# Side-chain swaps in a minibinder against a PhnB-like protein

The target is a PhnB-like domain-containing protein from Pseudomonadota.

Target sequence: MQTAPHVNFKGNCREAFNFYAETFGGRIVFAMTYGEAPGSENAPAEVRRQIIHARVDFGGQYLLGCDAPADRYQAPQGFAVMAALEKPADAERVFKALAESGTISMPFQETFWAHGFGMCTDRFGTPWMVNCAKPPEALEAVRGRSSASAGRA

Starting binder sequence: GVNVKPFTPEEVEKMQKMNKKEAVKELKKYIEENPDMAEAKKKAKTPKGYIAFTSALKFLLLQF

Folding the sequences together gives this model.
Amino acid sequence: MQTAPHVNFKGNCREAFNFYAETFGGRIVFAMTYGEAPGSENAPAEVRRQIIHARVDFGGQYLLGCDAPADRYQAPQGFAVMAALEKPADAERVFKALAESGTISMPFQETFWAHGFGMCTDRFGTPWMVNCAKPPEALEAVRGRSSASAGRA
Amino acid sequence: GVNVKPFTPEEVEKMQKMNKKEAVKELKKYIEENPDMAEAKKKAKTPKGYIAFTSALKFLLLQF
């Protein structure tokens, strides 16, 4: 079983997915326009260039997306895509890239669980959380339990 | 809505290896061989029919 977020865009899915592939070091593994899809070849020229389906791969984890019809588009809300990165510098770089020309709801900052954590909506409308967790030893209260030992950094 | 036949696990595995040109050919074959999709394509000349048909296409495309 696998799960993946599917995000609707307002005509900019291709630009968004190119940006995500570049930002996270991923690869677009499928992209089809309405003009390429069987049975939708007669759509208006602008619609024909828009994405009916795309998939970007981040080493076995995916985002899916499409351009919704203009009269049916609703900005994504009520969720966020969480990106967990191991190195604080990478997490900060990714957060700044995602937040560029977007809206920051929580500035990227240290918390009790993270070297850096932030929340934003990017310029394409996708809501994000970026997390760089502290190593298990920094959360030592949970490592001393009588069950199995927690991992060590 | 348009009823679509689910793909078998074997079909899904094959589709995940397809490039875009192969995917277009497979989708054309599916539409021709699936009566509900063929009917939906005929009705796609109206705005309501177009939305129903493209929604069914989007559902099928999730395999790619």

Every structure and binding effect described here is computed, not measured.

## 1. L27K and F53L

The first mutant swaps the binder's L to K at position 27 and F to L at position 53, and predicted affinity falls sharply. In the parent sequence, L27 in helix 2 lies against target M32 and P38, while F53 in helix 4 covers target P38 and G39. The mutant cannot be placed reliably on the target. Adding charge and removing a ring may both disturb this nonpolar contact, but their effects cannot be separated.

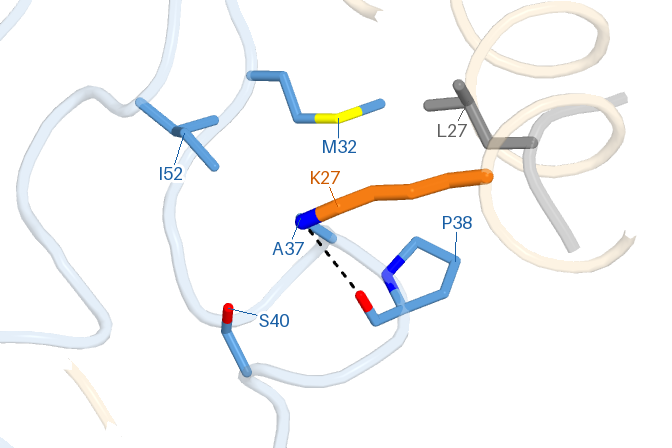
L27K near target M32, P38 and I52, with the old side chain in gray, the new one in orange and target residues in blue. These views use one predicted model apiece and draw its polar contacts as dashes; the text follows the consensus of the predictions, so the two can differ.

## 2. L61P

Swapping L to P at position 61 is predicted to be strongly deleterious. Near the end of helix 4, L61 nestles among target F30, M32, I52 and H53, and its backbone hydrogen-bonds to H53. No dependable complex emerges for the mutant. Proline lacks both leucine's reach and a backbone NH, so it probably spoils the packing and the local helix geometry.

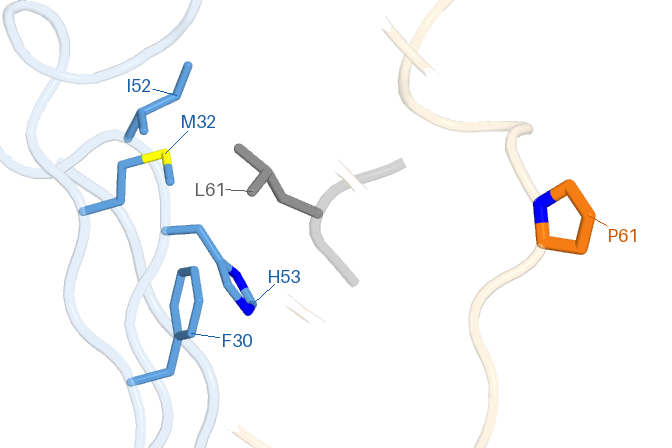
L61P, with the mutant overlaid on the parent's pose, beside target F30, M32, I52 and H53.

## 3. Y50F and L57G

With Y to F at position 50 and L to G at position 57, computed binding goes far down. Both sit in helix 4, where Y50 meets target S40 and A43, and L57 meets target I52. The mutant's placement is uncertain. Losing a whole side chain to helix-weakening glycine seems more disruptive than losing a hydroxyl, though the pair does not establish that.

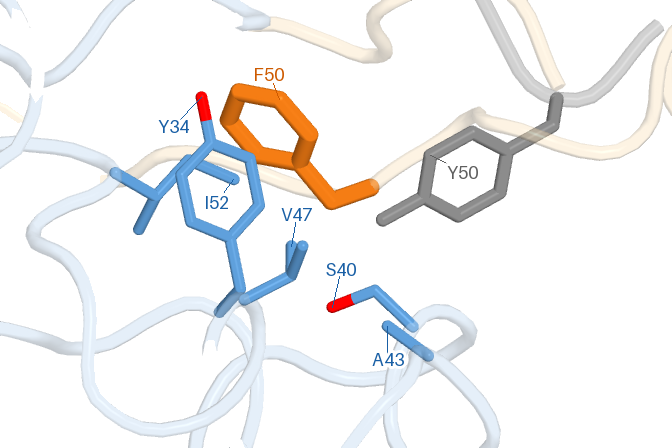
Y50F, with the mutant overlaid on the parent's pose, near target Y34, S40 and A43.

## 4. A23L

An A to L swap at position 23 gives a much higher predicted affinity. This helix 2 residue touches target F30 both before and after. The partner is unchanged, so the likely explanation is that leucine covers more of the aromatic ring than alanine's methyl group can. This mutant becomes the parent sequence.

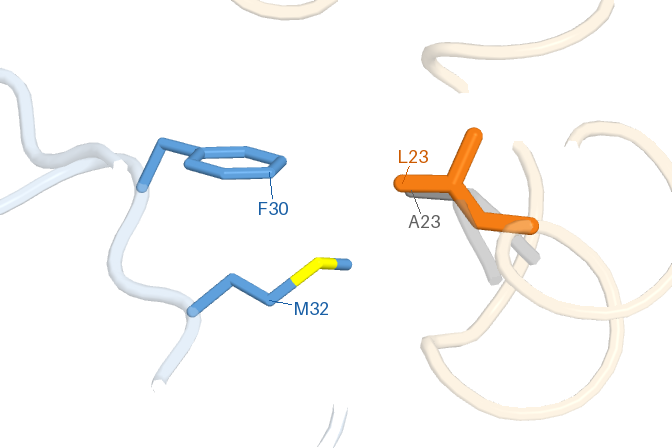
A23L beside target F30 and M32.

## 5. K28L and Y50G

Predicted affinity decreases when K goes to L at position 28 and Y to G at position 50. In helix 2, leucine keeps lysine's contact with target P38. Y50, which in the current parent spreads across target Y34, N42, A43 and P44, gives way to a glycine that holds none of them. Binder K58 also loses target C66. The missing ring is the more visible cause, although K28L may contribute.

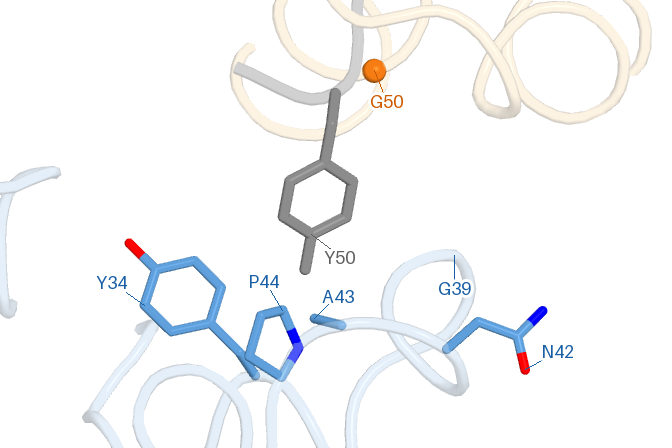
Y50G near target Y34, N42, A43 and P44.

## 6. E39K

Changing E to K at position 39 is predicted to be neutral. Neither side chain at this helix 3 site makes lasting contact with the target, which probably explains why a full charge reversal matters so little. The parent sequence keeps E39.

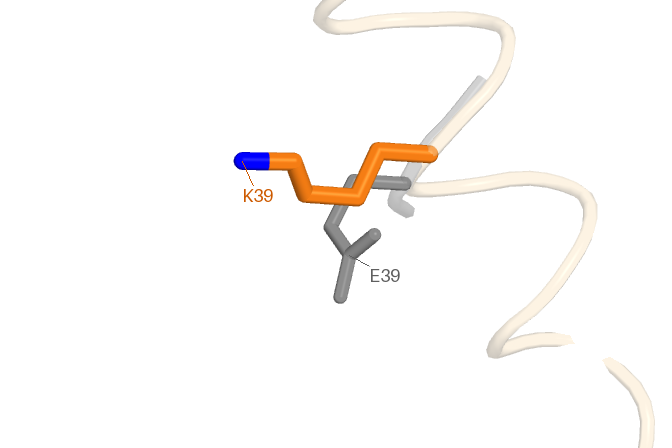
E39K, with no target residue close enough to show.

## 7. L61Y and F64H

The swaps L to Y at position 61 and F to H at position 64 are together predicted to be highly deleterious. In the parent, L61 fits against target M32, I52 and H53. The binder's terminal F64 rests on target F30 and makes a backbone hydrogen bond to target R55. The mutant yields no trustworthy binding arrangement. Tyrosine may be too bulky for its site, and histidine may be a poorer nonpolar partner for F30.

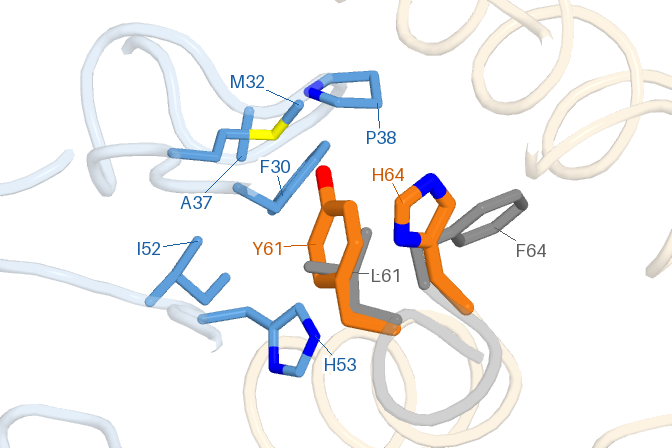
L61Y and F64H near target F30, M32, I52 and H53.

## 8. L61A

Computed binding goes down steeply for L to A at position 61. Alanine still touches target H53 and keeps the backbone hydrogen bond to it, but no longer reaches target M32 or I52. Further along the helix, binder K58 loses both its hydrogen bond and its packing with target Y34, and Y50 loses target A43. Since alanine suits helices well, the result suggests that leucine's bulk is needed to seat helix 4.

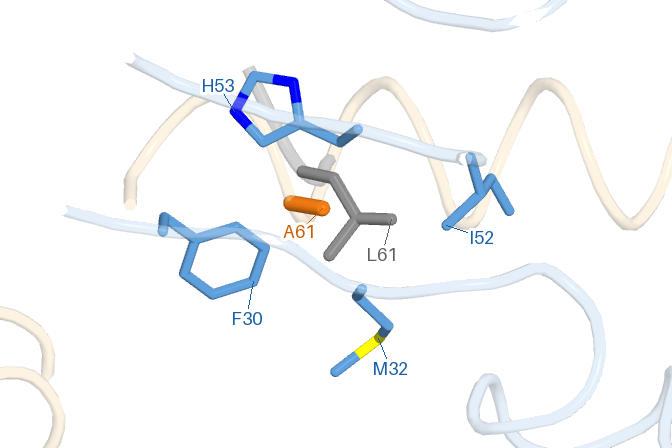
L61A among target F30, M32, I52 and H53.

## 9. A44M and T54A

Predicted affinity is lower with A to M at position 44 and T to A at position 54. In helix 3, alanine only grazes target N42, whereas methionine settles against N42 and G39. In helix 4, threonine fits against target Y34 and I52, which alanine scarcely reaches. Extra contact with the target's surface may not repay the looser fit at position 54, but neither swap is tested alone.

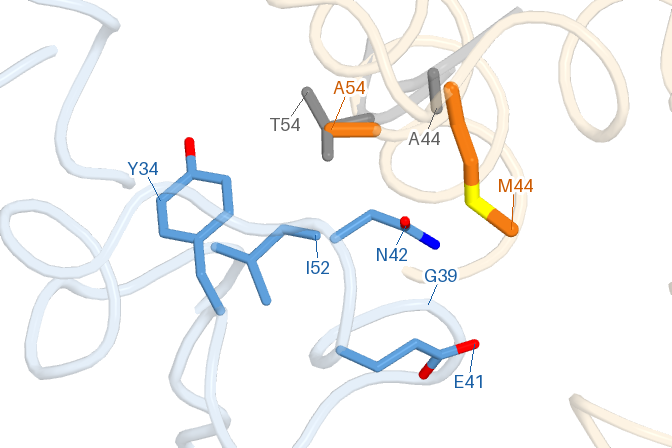
T54A and A44M near target Y34, G39, N42 and I52.

## 10. L57E and L62P

This mutant combines L to E at position 57 with L to P at position 62, and predicted affinity decreases greatly. Glutamate keeps leucine's contact with target I52, trades target P38 for A37 and hydrogen-bonds to S40. Proline loses the backbone hydrogen bond that L62 makes to target R55, and only brushes H53 and R55.

The binder shifts, and the hydrogen bonds from K58 to target Y34 and from L61 to target H53 disappear. New contacts with target Q2, M32 and V47 do not make up the difference. A charge beside nonpolar residues and a distorted helix end are both plausible causes.

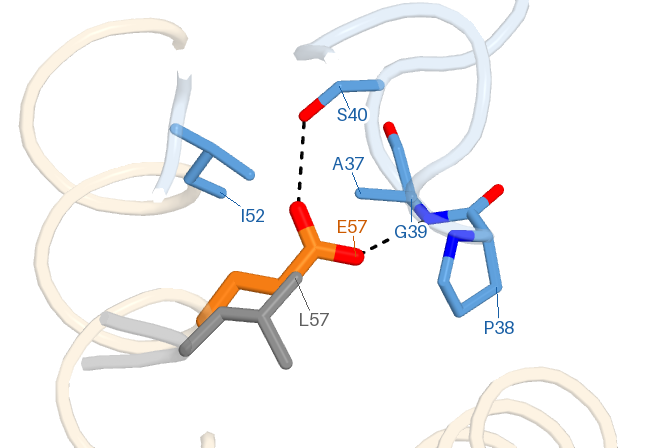
L57E near target A37, P38, S40 and I52.

## 11. L61N

For L to N at position 61, predicted affinity is far lower. The parent's contacts with target M32, I52 and H53 give way to a complex that cannot be modelled with confidence. Asparagine is branched like leucine but polar. Taken with the proline, alanine and tyrosine mutants, this suggests a site that needs both leucine's shape and its hydrophobicity.

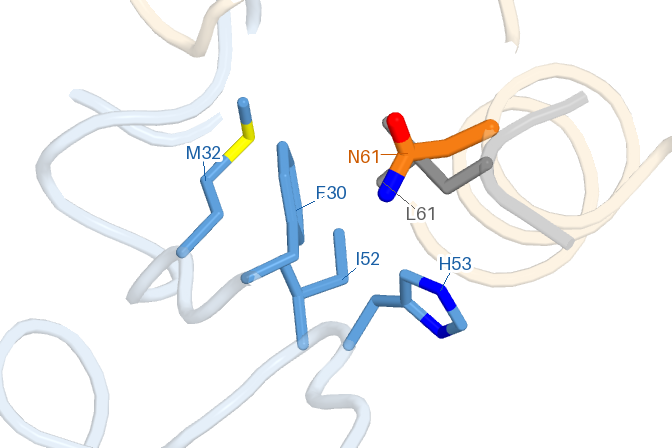
L61N among target F30, M32, I52 and H53.

## 12. K14R and S55E

Swapping K to R at position 14 and S to E at position 55 is predicted to be beneficial. Position 14, in helix 1, stays clear of the target with either residue. At position 55 in helix 4, serine has no stable partner, while glutamate lightly touches target P69 and R72. Attraction to the arginine could help, as could glutamate's greater helix preference, but such faint contacts do not settle the cause. Both swaps enter the parent sequence.

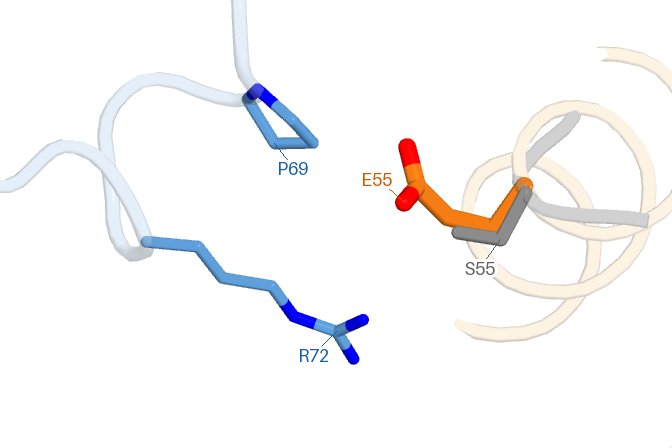
S55E near target P69 and R72.

## 13. L57M

With L to M at position 57, computed binding goes down. Methionine touches the same target residues, P38 and I52, but its neighbors rearrange. Binder Y50 leaves target Y34, N42 and P44 and picks up S40, while L27 gains target M32 and F53 gains target G39. Hydrophobicity alone appears insufficient here, and leucine's branched shape may hold the target's surface in a better position for Y50.

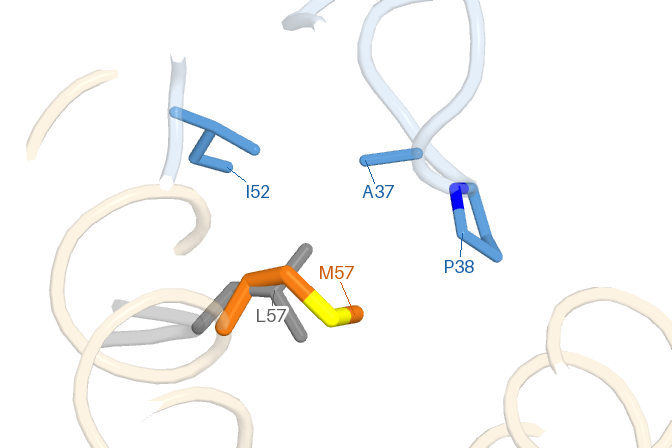
L57M beside target A37, P38 and I52.

## 14. K20M

Predicted affinity is about the same after K to M at position 20. From helix 2, lysine hydrogen-bonds to the backbone of target A31 and lies along target E36, forming a salt bridge with it. Methionine gives these up and meets target M32, which binder L23 now touches too. The new nonpolar contact seems to balance the lost polar ones. K20 stays in the parent sequence.

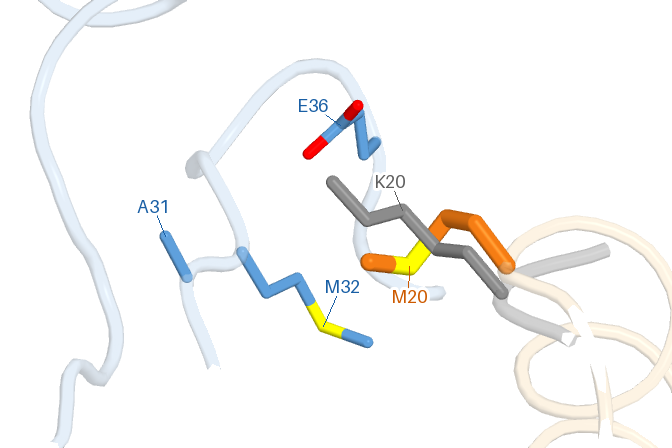
K20M near target A31, M32 and E36.

## 15. L27Y and E55Q

The pairing of L to Y at position 27 with E to Q at position 55 is predicted to be deleterious. Tyrosine keeps the contact with target P38, glutamine skims target P69 and R72 as glutamate does, and binder L61 gains target F30. These contacts do not explain the decline. Crowding by the ring or the loss of negative charge near R72 could be involved.

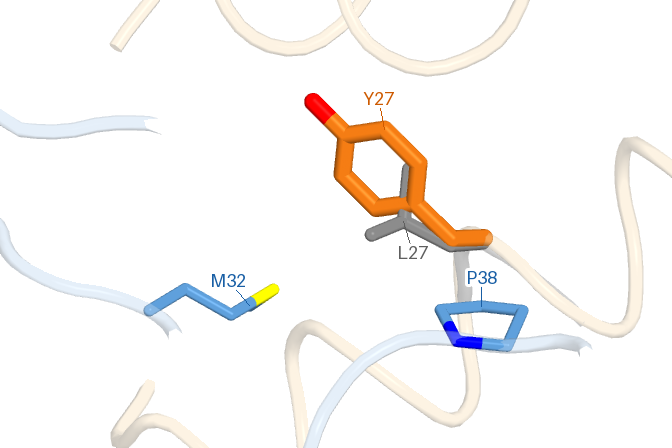
L27Y beside target M32 and P38.

## 16. L62F and F64L

Predicted affinity decreases for L to F at position 62 together with F to L at position 64. The new F62 reaches target H6 and H53 but lacks leucine's backbone hydrogen bond to target R55. The binder's new L64 loses both target F30 and its own backbone bond to R55, and L61 loses its bond to H53. Side-chain swaps can thus cost backbone hydrogen bonds, probably by repositioning the end of the chain.

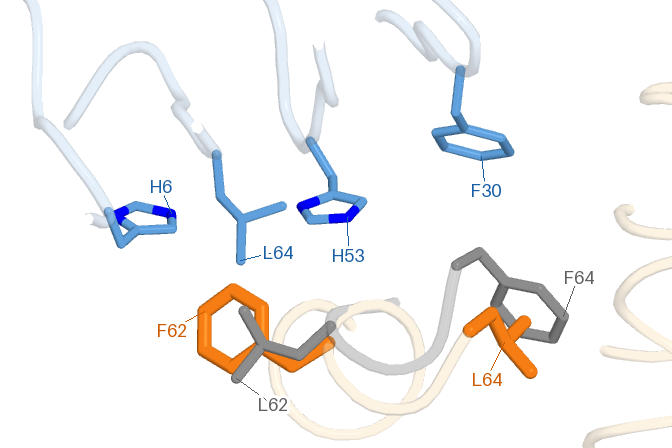
L62F and F64L near the target's H6, F30, H53 and L64.

## 17. K20L and L57K

When K becomes L at position 20 and L becomes K at position 57, computed binding goes down a long way. L20 still touches target E36, but without the salt bridge or the hydrogen bond to target A31. K57 replaces nonpolar contact with target P38 and I52 with hydrogen bonds to S40 and the P38 backbone. Binder Y50 loses target Y34, N42 and A43, although L27 gains target M32. Because K20M removes the same polar bonds with little effect, L57K is the likelier cause.

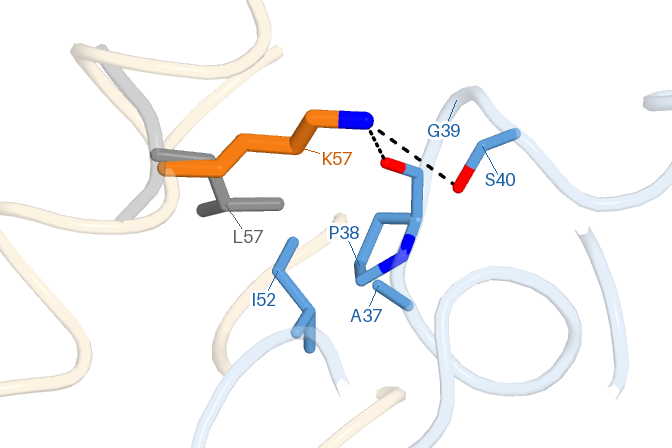
L57K near target P38, S40 and I52.

## 18. T54F

A T to F swap at position 54 lowers predicted affinity. The ring keeps threonine's partners, target Y34 and I52, and adds G39 and S40. Binder E55 gains a salt bridge to target R72, and L27 and F53 reach target M32 and G39, respectively. However, Y50 loses target Y34 and L57 loses target P38. The larger side chain seems to displace its neighbors, so added contacts need not mean a better fit.

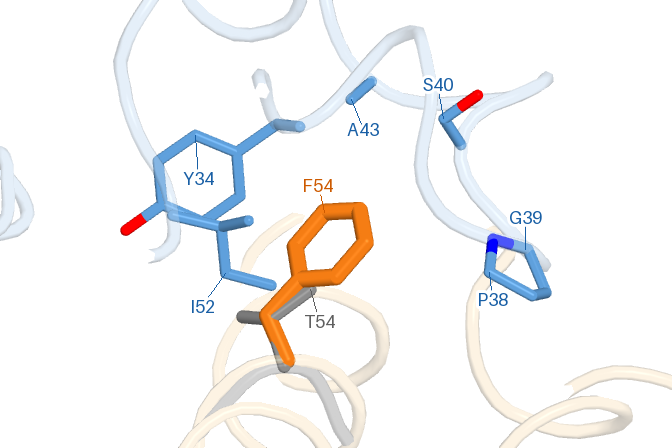
T54F among target Y34, G39, S40 and I52.

## 19. K45N and L61A

Combining K to N at position 45 with L to A at position 61 is predicted to be severely deleterious. In helix 3, asparagine loses lysine's glancing contact with target N42. A61 again holds target H53 but not M32 or I52. Binder Y50 loses target Y34, N42 and P44, while L27 gains M32 and F53 gains G39. L61A alone causes a large predicted loss in the earlier parent, so it probably accounts for most of this one.

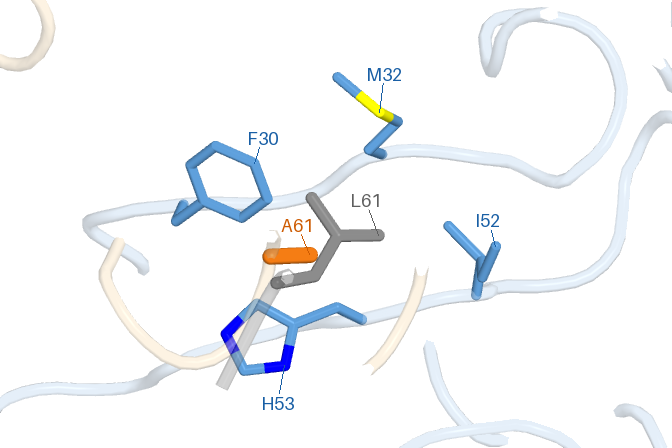
L61A beside target F30, M32, I52 and H53.

## What the predictions favor

The best design is mutant 12, which carries K14R, A23L and S55E. Its interface is modelled with confidence, and its predicted affinity is much higher than that of the starting binder.

Final binder sequence: GVNVKPFTPEEVERMQKMNKKELVKELKKYIEENPDMAEAKKKAKTPKGYIAFTEALKFLLLQF

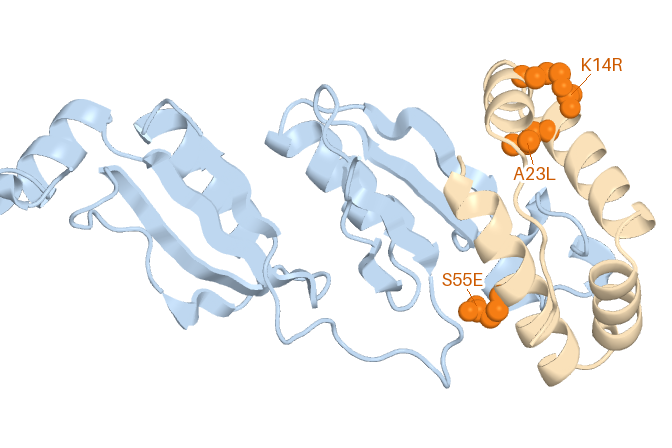
The final complex, with the target in pale blue, the binder in pale orange and side chains that differ from the start as orange spheres.

The predictions favor a closely fitted, mostly nonpolar face built from binder helices 2 and 4. Leucine is the preferred residue at position 61, against target M32, I52 and H53, and at position 57, against target P38 and I52. At position 23, leucine covers target F30 to better predicted effect than alanine. Binder V24, L27, K28, I31 and F53 gather around target P38, though none is tested alone.

Along helix 4, the favored design has a tyrosine at position 50 spanning target Y34 and N42 to P44, a compact threonine at 54, and K58 hydrogen-bonded to target Y34. Its L61, L62 and F64 make backbone hydrogen bonds to target H53 and R55, with the F64 ring against target F30. Glutamate at 55 near target R72 is favored, but only in combination with R14. Position 20 accepts lysine or methionine, and position 39 accepts either charge.

The swaps to avoid are those that shrink L57 or L61 or make them polar, put proline at the end of helix 4, remove the Y50 ring, or add bulk at position 54. New contacts are seldom predicted to help when they displace this core.